# Designing a minibinder against a Rhodobacterales UPF0033 domain

The binder covers two helices and an adjoining loop on its target, a UPF0033 domain-containing protein from Rhodobacterales. Exposed leucines and a proline make part of this surface greasy, with basic side chains on one flank and acidic ones and a histidine on the other. All structures and binding effects described here are inferred by computation, not observed in experiments.

Target sequence: MKADDEIDASGLLCPLPVLRLRKKMKCLEKGLVIKIFSDDPAAEIDIPHFCMEGNHKILRKNISENGPGITFYIKKC

Starting binder, 76 residues: DEEFEFLAELFKIVYKNFDPNNREELAKAVKFIYNALKERGFSRDMIRFVLRSYARNNKYFGDEKALEEFIDAVIQ

Structure prediction before any mutation:
């Protein structure tokens, strides 16, 4: 799946990954897709919660096979 | 980004000095974060966003009402 912007939040602990996402989302055009990777276990909770509150749609969620981490593809709505 | 770098340094201190799995230390950490952000001039909405994200990572996961009440009690 292709994304229009991307965040590498490797090594960032809560709440830093979701803060990066929040800032990028403010500038993203409606309908575009942002990809975020985080290796913080809290991101599995924080990022979906942020999307629910902001009415953004999670299009895809990929769990890393070679270590800790999760990637979300999020459409700004 | 000066704001992000401030938050990154703040949370290094928080994770070094407070055990998030200890309820009393969680409250102290929330108070510490609140005071630091307030002194730096963060908006009320931004402060509460940060506190909710930080505190949500413990045993209060999945109960946003209890989370909000906990934060309110700590930062009164």
């Amino acid at each position: 799946m292709k994304a229009d912007d991307e965040i590498d939040a490797s090594g960032l602990l809560c709440p830093l990954p979701v803060l990066r996402l929040r800032k990028k989302m403010k500038c993203l055009e409606k309908g575009l897709v942002i990809k975020i990777f985080s290796d913080d276990p809290a991101a599995e909770i924080d990022i979906p919660h942020f999307c629910m509150e902001g009415n953004h749609k999670i299009l895809r969620k990929n769990i890393s096979e070679n270590g800790p981490g999760i990637t979300f593809y999020i459409k700004k709505c | 980004d000066e704001e992000f770098e401030f938050l990154a340094e703040l949370f290094k201190i928080v994770y070094k000095n407070f055990d998030p799995n200890n309820r009393e230390e969680l409250a102290k950490a929330v108070k510490f974060i609140y005071n630091a952000l307030k002194e730096r001039g963060f908006s009320r909405d931004m402060i509460r966003f940060v506190l909710r994200s930080y505190a949500r990572n413990n045993k209060y996961f999945g109960d946003e009402k209890a989370l909000e009440e906990f934060i309110d009690a700590v930062i009164q």

The binder's first helix lies along target Leu13, Pro15 and Leu16, while its third runs from target Leu19 toward Asp46 and His49. Each round applies replacements to the reference, the best design so far, and is judged against it. Replaced residues always belong to the binder.

## Round 1: Leu7→Ile, Asn57→Ser

Leu7, in the first helix, only grazes target Leu16 and Leu19. Asn57, in the third, rests against target Cys14 and Ala42. The variant is predicted to bind more tightly and becomes the reference.

Ile7 packs against target Leu19, and binder Ala8 now meets target Leu16. Ser57 keeps target Cys14 and adds a hydrogen bond to target Asp46. Either the closer packing or the hydroxyl's pairing with an acid could explain the gain.

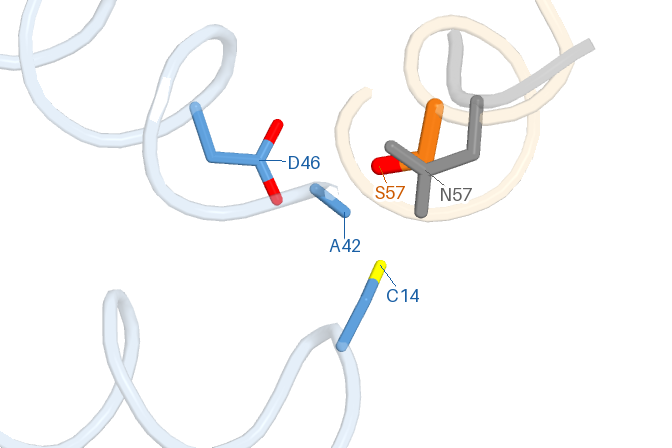
Asn57→Ser near target Cys14, Ala42 and Asp46, with the old side chain gray, the new one orange and target residues blue. Here and below, any dashes link polar atoms that lie close in one sampled model; the text goes by what most predictions agree on, which may be fewer bonds.

## Round 2: Phe4→Leu, Ile7→Gln, Ser57→Met, Glu64→Pro

Phe4 lies on target Leu16 and Arg20, Ile7 on Leu19, and Ser57 by Cys14 and Asp46. Glu64, in the fourth helix, hydrogen-bonds to target His49. By the model, this combination is less likely to bind, so it is dropped.

Leu4 shifts toward target Arg20 and Lys23, and Gln7 still reaches Leu19. Met57 and Pro64 make no lasting contact, and binder Arg56 loses its own hydrogen bond to target His49. The lost polar contacts are a plausible cause, though proline may also strain the helix.

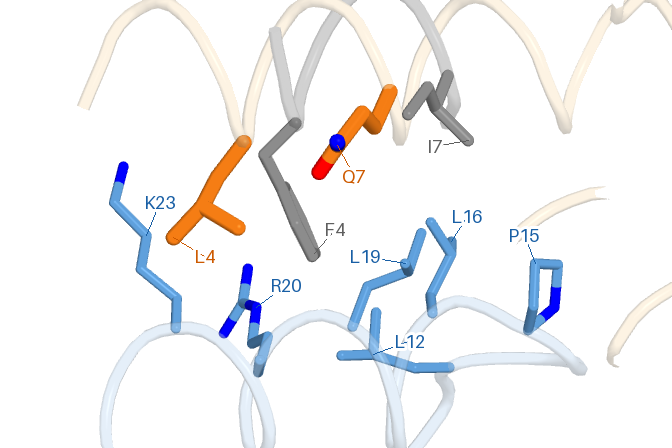
Phe4→Leu and Ile7→Gln beside target Leu16, Leu19, Arg20 and Lys23.

## Round 3: Ala8→Met, Tyr15→Phe, Ser53→Trp, Glu64→Tyr

Ala8 touches target Leu16, while Tyr15 packs on target Leu13 and hydrogen-bonds to the Cys14 backbone. Ser53 sits against target Pro15 and bonds to Asp46, and Glu64 holds target His49. Predicted binding is far weaker, and the reference stays.

The model finds no reliable placement for this binder. Tryptophan may be too big for the space beside target Pro15, and Phe15 lacks the hydroxyl for the backbone bond, but neither effect is isolated.

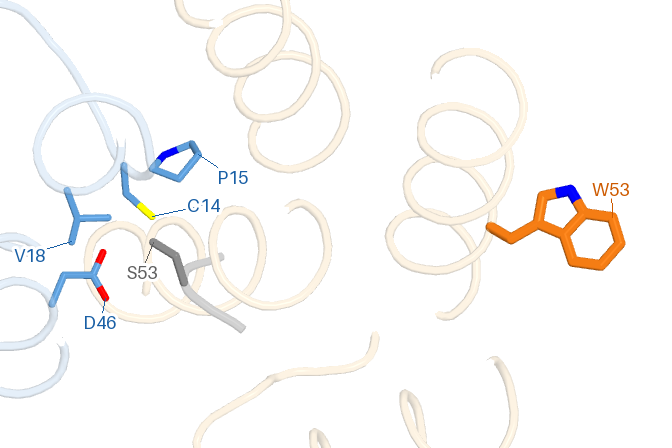
Ser53→Trp laid onto the reference pose, near target Cys14, Pro15, Val18 and Asp46.

## Round 4: Phe4→Tyr, Ile7→Leu

Phe4 covers target Leu16 and Arg20, and Ile7 meets target Leu19. The pair is predicted to bind more weakly and is not kept.

Tyr4 trades target Leu16 for Leu19, Leu7 also touches Leu19, and binder Met46 loses its hold on that same leucine. Even these conservative replacements seem to disturb how the first and third helices share the greasy patch.

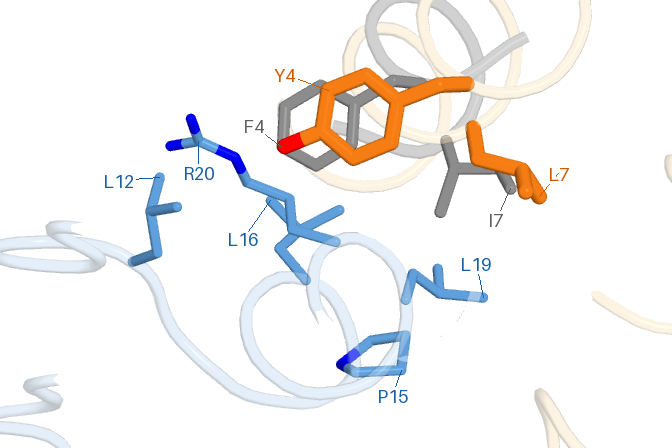
Phe4→Tyr and Ile7→Leu near target Leu16, Leu19 and Arg20.

## Round 5: Ser53→Thr, Glu68→Lys

Ser53 contacts target Pro15 and Asp46, whereas Glu68, in the fourth helix, has no steady partner on the target. The model rates this variant more likely to bind, making it the new reference.

Thr53 packs against both of serine's partners, though without the hydrogen bond, and Lys68 forms a salt bridge with target Glu53. Binder Phe4 picks up target Leu12, while binder Arg56 loses its salt bridge to target Asp46. The charge reversal probably suits this acidic flank, and threonine's extra methyl may fill space.

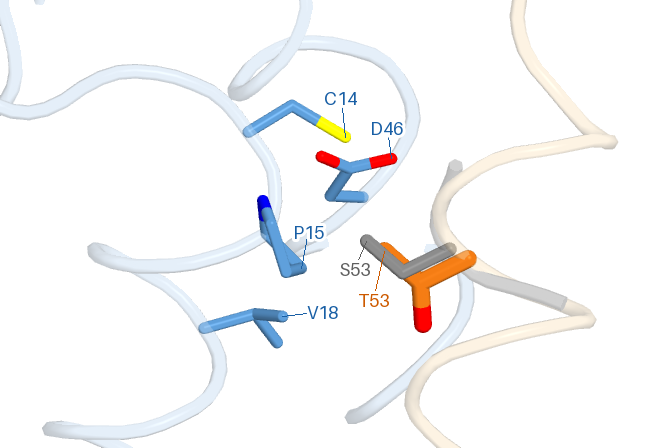
Ser53→Thr among target Cys14, Pro15, Val18 and Asp46.

## Round 6: Phe11→Met, Glu64→Asp

Phe11, in the first helix, packs on target Pro15. Glu64 bonds to target His49 but also lies near the like-charged target Glu53. Predicted binding is about the same, and the reference is retained.

Met11 still covers target Pro15, now joined by binder Val50, so a flexible hydrophobic chain appears able to stand in for the ring. The shorter Asp64 loses target His49 without escaping Glu53.

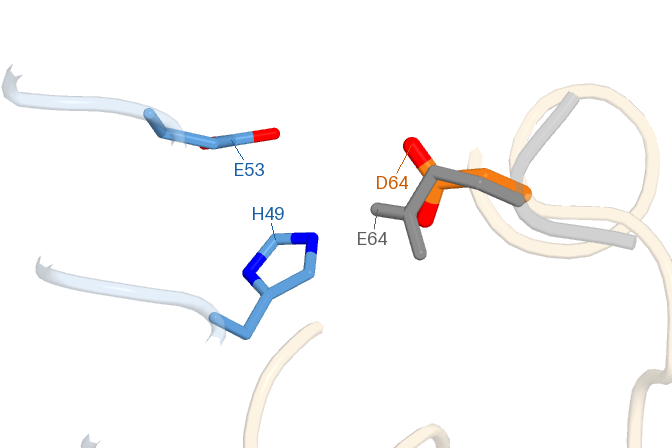
Glu64→Asp beside target His49 and Glu53.

## Round 7: Glu64→Asp, Ile71→Leu

Glu64 again starts against target His49, and Ile71, further along that helix, makes no steady target contact. This variant is predicted to bind more weakly and is set aside.

Asp64 again misses target His49, and Leu71 stays off the target. Binder Lys68 loses its salt bridge to target Glu53, which pairs with binder Arg52 and Arg56 instead. Since Asp64 was tolerated in round 6, Leu71 may be shifting the fourth helix, unless Met11 was masking a cost there.

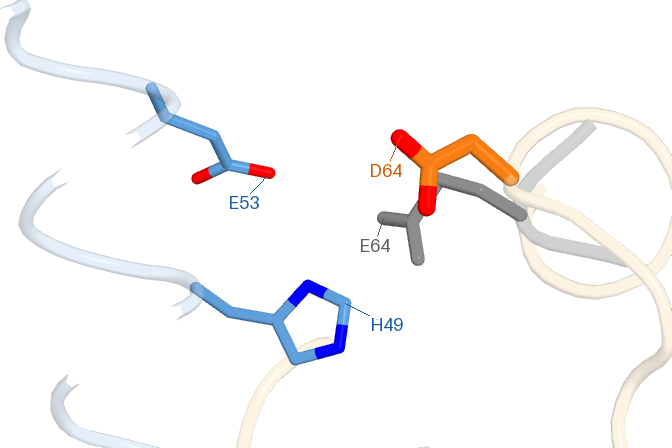
Glu64→Asp with target His49 and Glu53.

## Round 8: Phe49→Thr, Val50→Ala

Phe49, in the third helix, spans target Val18, Leu19, Arg22 and Phe50, and its neighbor Val50 touches target Leu19. The model sees essentially no change in binding, so the reference stands.

Thr49 keeps only target Leu19 and Arg22, and Ala50 still meets Leu19. Binder Asp45 gains a salt bridge to target Arg22, and binder Thr53 reaches target Val18, although some packing elsewhere is lost. These adjustments may offset the missing ring.

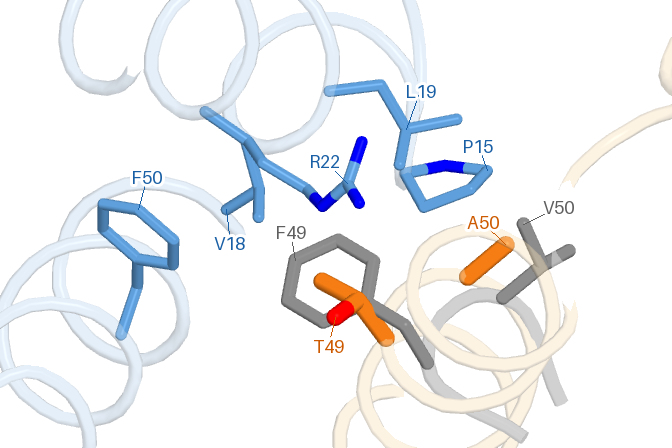
Phe49→Thr and Val50→Ala facing target Val18, Leu19, Arg22 and Phe50.

## Round 9: Phe11→Tyr, Arg56→Pro

Phe11 rests on target Pro15, and Arg56, in the third helix, lies across target Ile45 and His49. The variant is much less likely to bind, by the model, and is discarded.

No dependable complex emerges. Proline removes a long contacting side chain and probably distorts the helix, though Tyr11 might also bury a hydroxyl unfavorably.

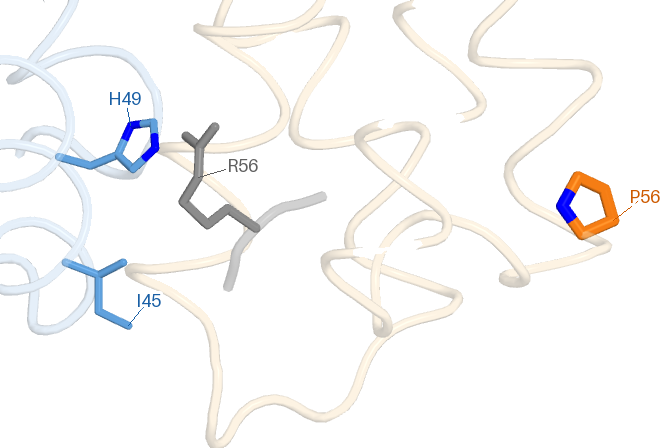
Arg56→Pro laid onto the reference pose, near target Ile45 and His49.

## Round 10: Phe49→Leu, Val50→Lys, Arg56→Met, Lys68→Gln

Phe49 and Val50 both contact target Leu19, Arg56 covers target Ile45 and His49, and Lys68 pairs with target Glu53. The replacements are predicted to weaken binding greatly, and none is kept.

The binder's position becomes uncertain. Lys50 would put a charge against a leucine, while Met56 and Gln68 strip positive charge from the side facing the target's acids. Losing the ring at position 49 is a weaker suspect, given round 8.

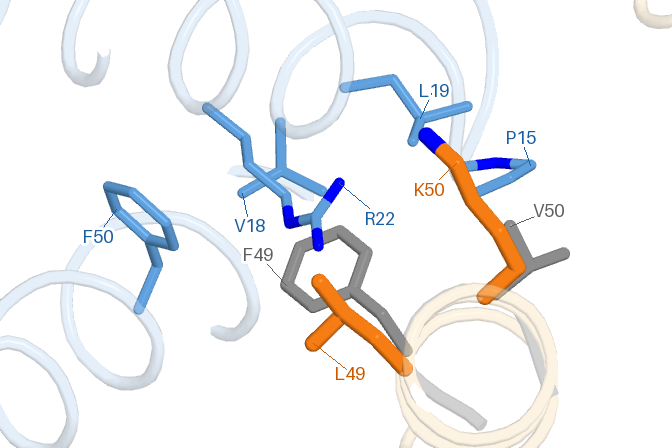
Phe49→Leu and Val50→Lys laid onto the reference pose, near target Val18, Leu19, Arg22 and Phe50.

## Round 11: Ala8→Asn, Asp45→Glu, Arg56→Tyr, Glu64→Met

Ala8 touches target Leu16, and Asp45 just brushes target Arg22. Arg56 and Glu64 both meet target His49. The model predicts weaker binding, leaving the reference unchanged.

Glu45 makes a salt bridge to target Arg22, and Asn8, Tyr56 and Met64 preserve their predecessors' packing. However, Met64 cannot keep the hydrogen bond to target His49, Tyr56 has no charge, and Asn8 sets a polar group against a leucine. Together these may outweigh the new bridge.

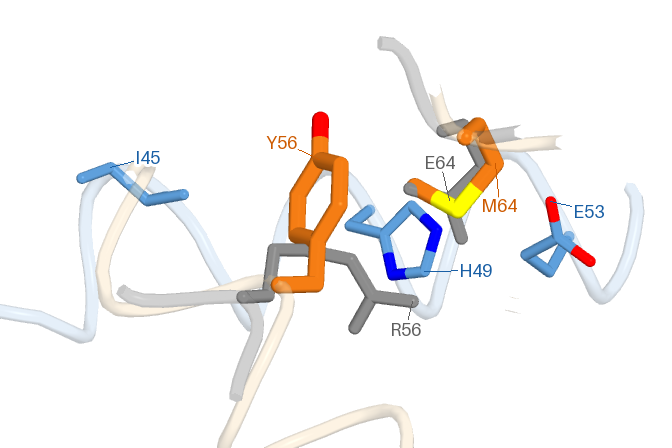
Arg56→Tyr and Glu64→Met near target Ile45, His49 and Glu53.

## Round 12: Asn21→Lys, Asn22→Ser, Asn35→Asp, Glu39→Lys

Asn21 and Asn22 sit in a loop, and Asn35 and Glu39 in the second helix, all without steady target contacts. The variant is predicted to bind more tightly and takes over as the reference.

The new side chains also stay off the target, and binder Phe4 loses target Leu12, so contacts do not explain the gain. An effect on the binder's fold or net charge is possible.

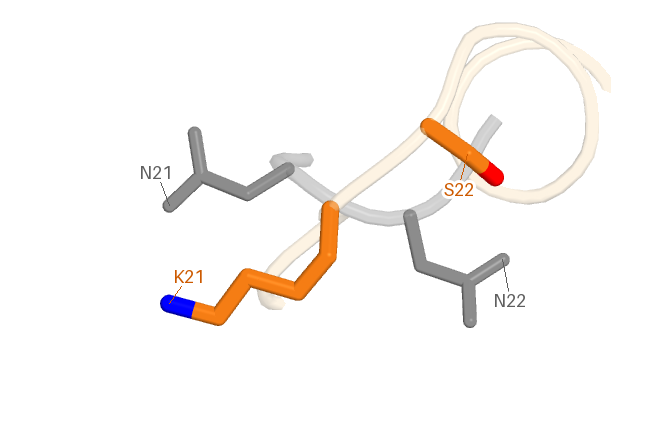
Asn21→Lys and Asn22→Ser, with no target residue close enough to be drawn.

## Round 13: Phe4→Glu, Val50→Trp

Phe4 packs on target Leu16 and Arg20, and Val50 on target Leu19. By the model, the variant is far less likely to bind, and it goes no further.

It has no trustworthy docked structure. Glu4 would replace hydrophobic cover with a charge, and Trp50 probably crowds a site where valine and alanine both fit.

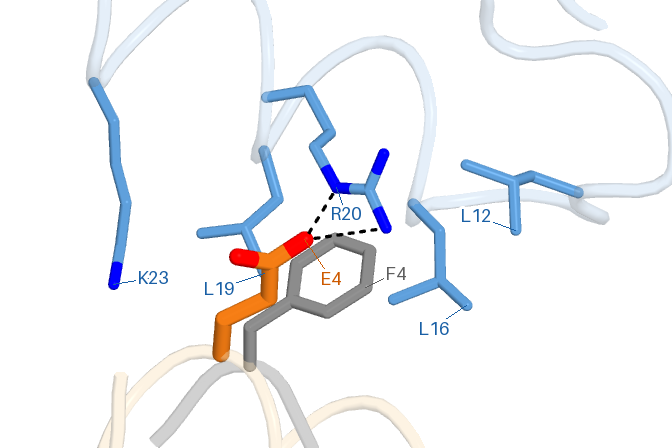
Phe4→Glu near target Leu12, Leu16, Leu19, Arg20 and Lys23.

## Round 14: Lys59→Arg, Glu64→Asp

Lys59, in the loop after the third helix, leans on target Ile45, and Glu64 bonds to target His49. Predicted binding falls sharply, so the reference holds.

The model cannot place this binder with confidence. Asp64 allowed a defined complex in rounds 6 and 7, which casts suspicion on the bulkier Arg59 or on the combination, though the reference has also changed since then.

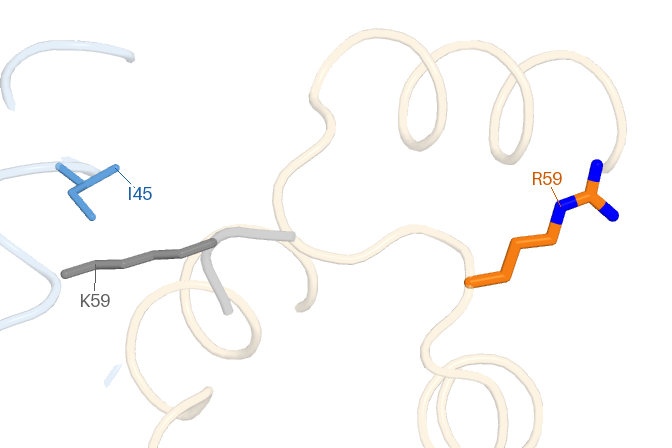
Lys59→Arg laid onto the reference pose, beside target Ile45.

## Round 15: Phe4→Tyr, Phe49→Trp, Arg56→Phe, Glu64→Asn

Phe4 and Phe49 pack around target Leu16 and Leu19, respectively, while Arg56 and Glu64 each hydrogen-bond to target His49. This set is predicted to bind much more weakly and is dropped.

No convincing complex forms. Trp49 may be too large, and both hydrogen-bonding partners of target His49 change at once. Tyr4 also appeared in the weaker prediction of round 4.

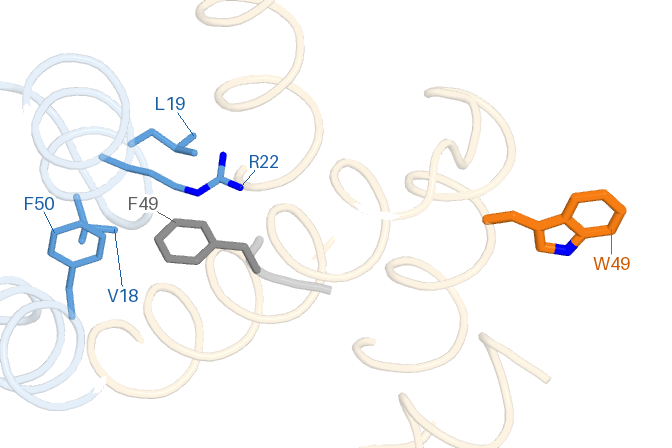
Phe49→Trp laid onto the reference pose, near target Val18, Leu19, Arg22 and Phe50.

## Round 16: Phe4→Met, Phe11→Lys, Tyr15→Trp, Arg56→Ile

Phe4, Phe11 and Tyr15 line up along target Leu16, Pro15 and Leu13, and Arg56 holds target Ile45 and His49. The model finds the variant far less likely to bind, and the reference remains.

The binding arrangement is unresolved. Lys11 would bring charge onto the target's proline, Trp15 removes the hydroxyl, and Ile56 cannot hydrogen-bond through its side chain. Any of these could contribute.

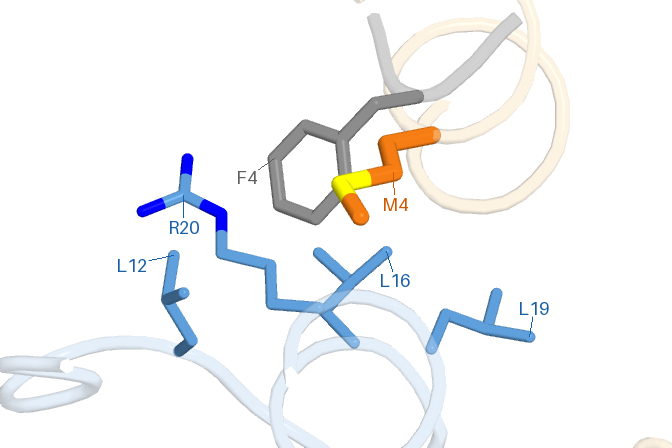
Phe4→Met near target Leu12, Leu16, Leu19 and Arg20.

## The resulting design

The best design comes from round 12 and is predicted to bind far more tightly than the start, with a confidently modelled interface. It carries Leu7→Ile, Asn21→Lys, Asn22→Ser, Asn35→Asp, Glu39→Lys, Ser53→Thr, Asn57→Ser and Glu68→Lys.

Final sequence: DEEFEFIAELFKIVYKNFDPKSREELAKAVKFIYDALKKRGFSRDMIRFVLRTYARSNKYFGDEKALKEFIDAVIQ

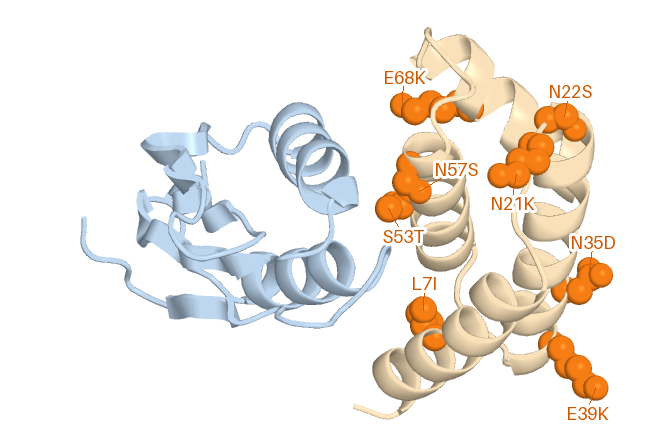
The whole final complex, with the target pale blue, the binder pale orange and side chains that differ from the start as orange spheres.

## What this target wants from a binder

The predictions favor well-fitted hydrophobic cover over target Pro15, Leu16 and Leu19. Binder Phe4, Ile7, Ala8, Phe11, Met46 and Val50 supply it, with methionine apparently acceptable at 11. Binder Tyr15 adds a hydrogen bond to the target Cys14 backbone, and small side chains seem to suit binder positions 53 and 57, although Ser57 has no steady contact in the final model. Binder Phe49 contacts a broad area, yet threonine is tolerated there alongside Ala50.

Around the edges, the model favors complementary polar groups: binder Arg56 and Glu64 at target His49, binder Lys68 at target Glu53, and binder Asp1 at target Lys23. Binder Lys59 is worth keeping against target Ile45.

The predictions argue against charges on the greasy patch, tryptophan at binder positions 15, 49, 50 or 53, proline in the contacting helices, and giving up Arg56. Because every round combines replacements, these preferences rest on groups of changes, and no single residue's contribution is established.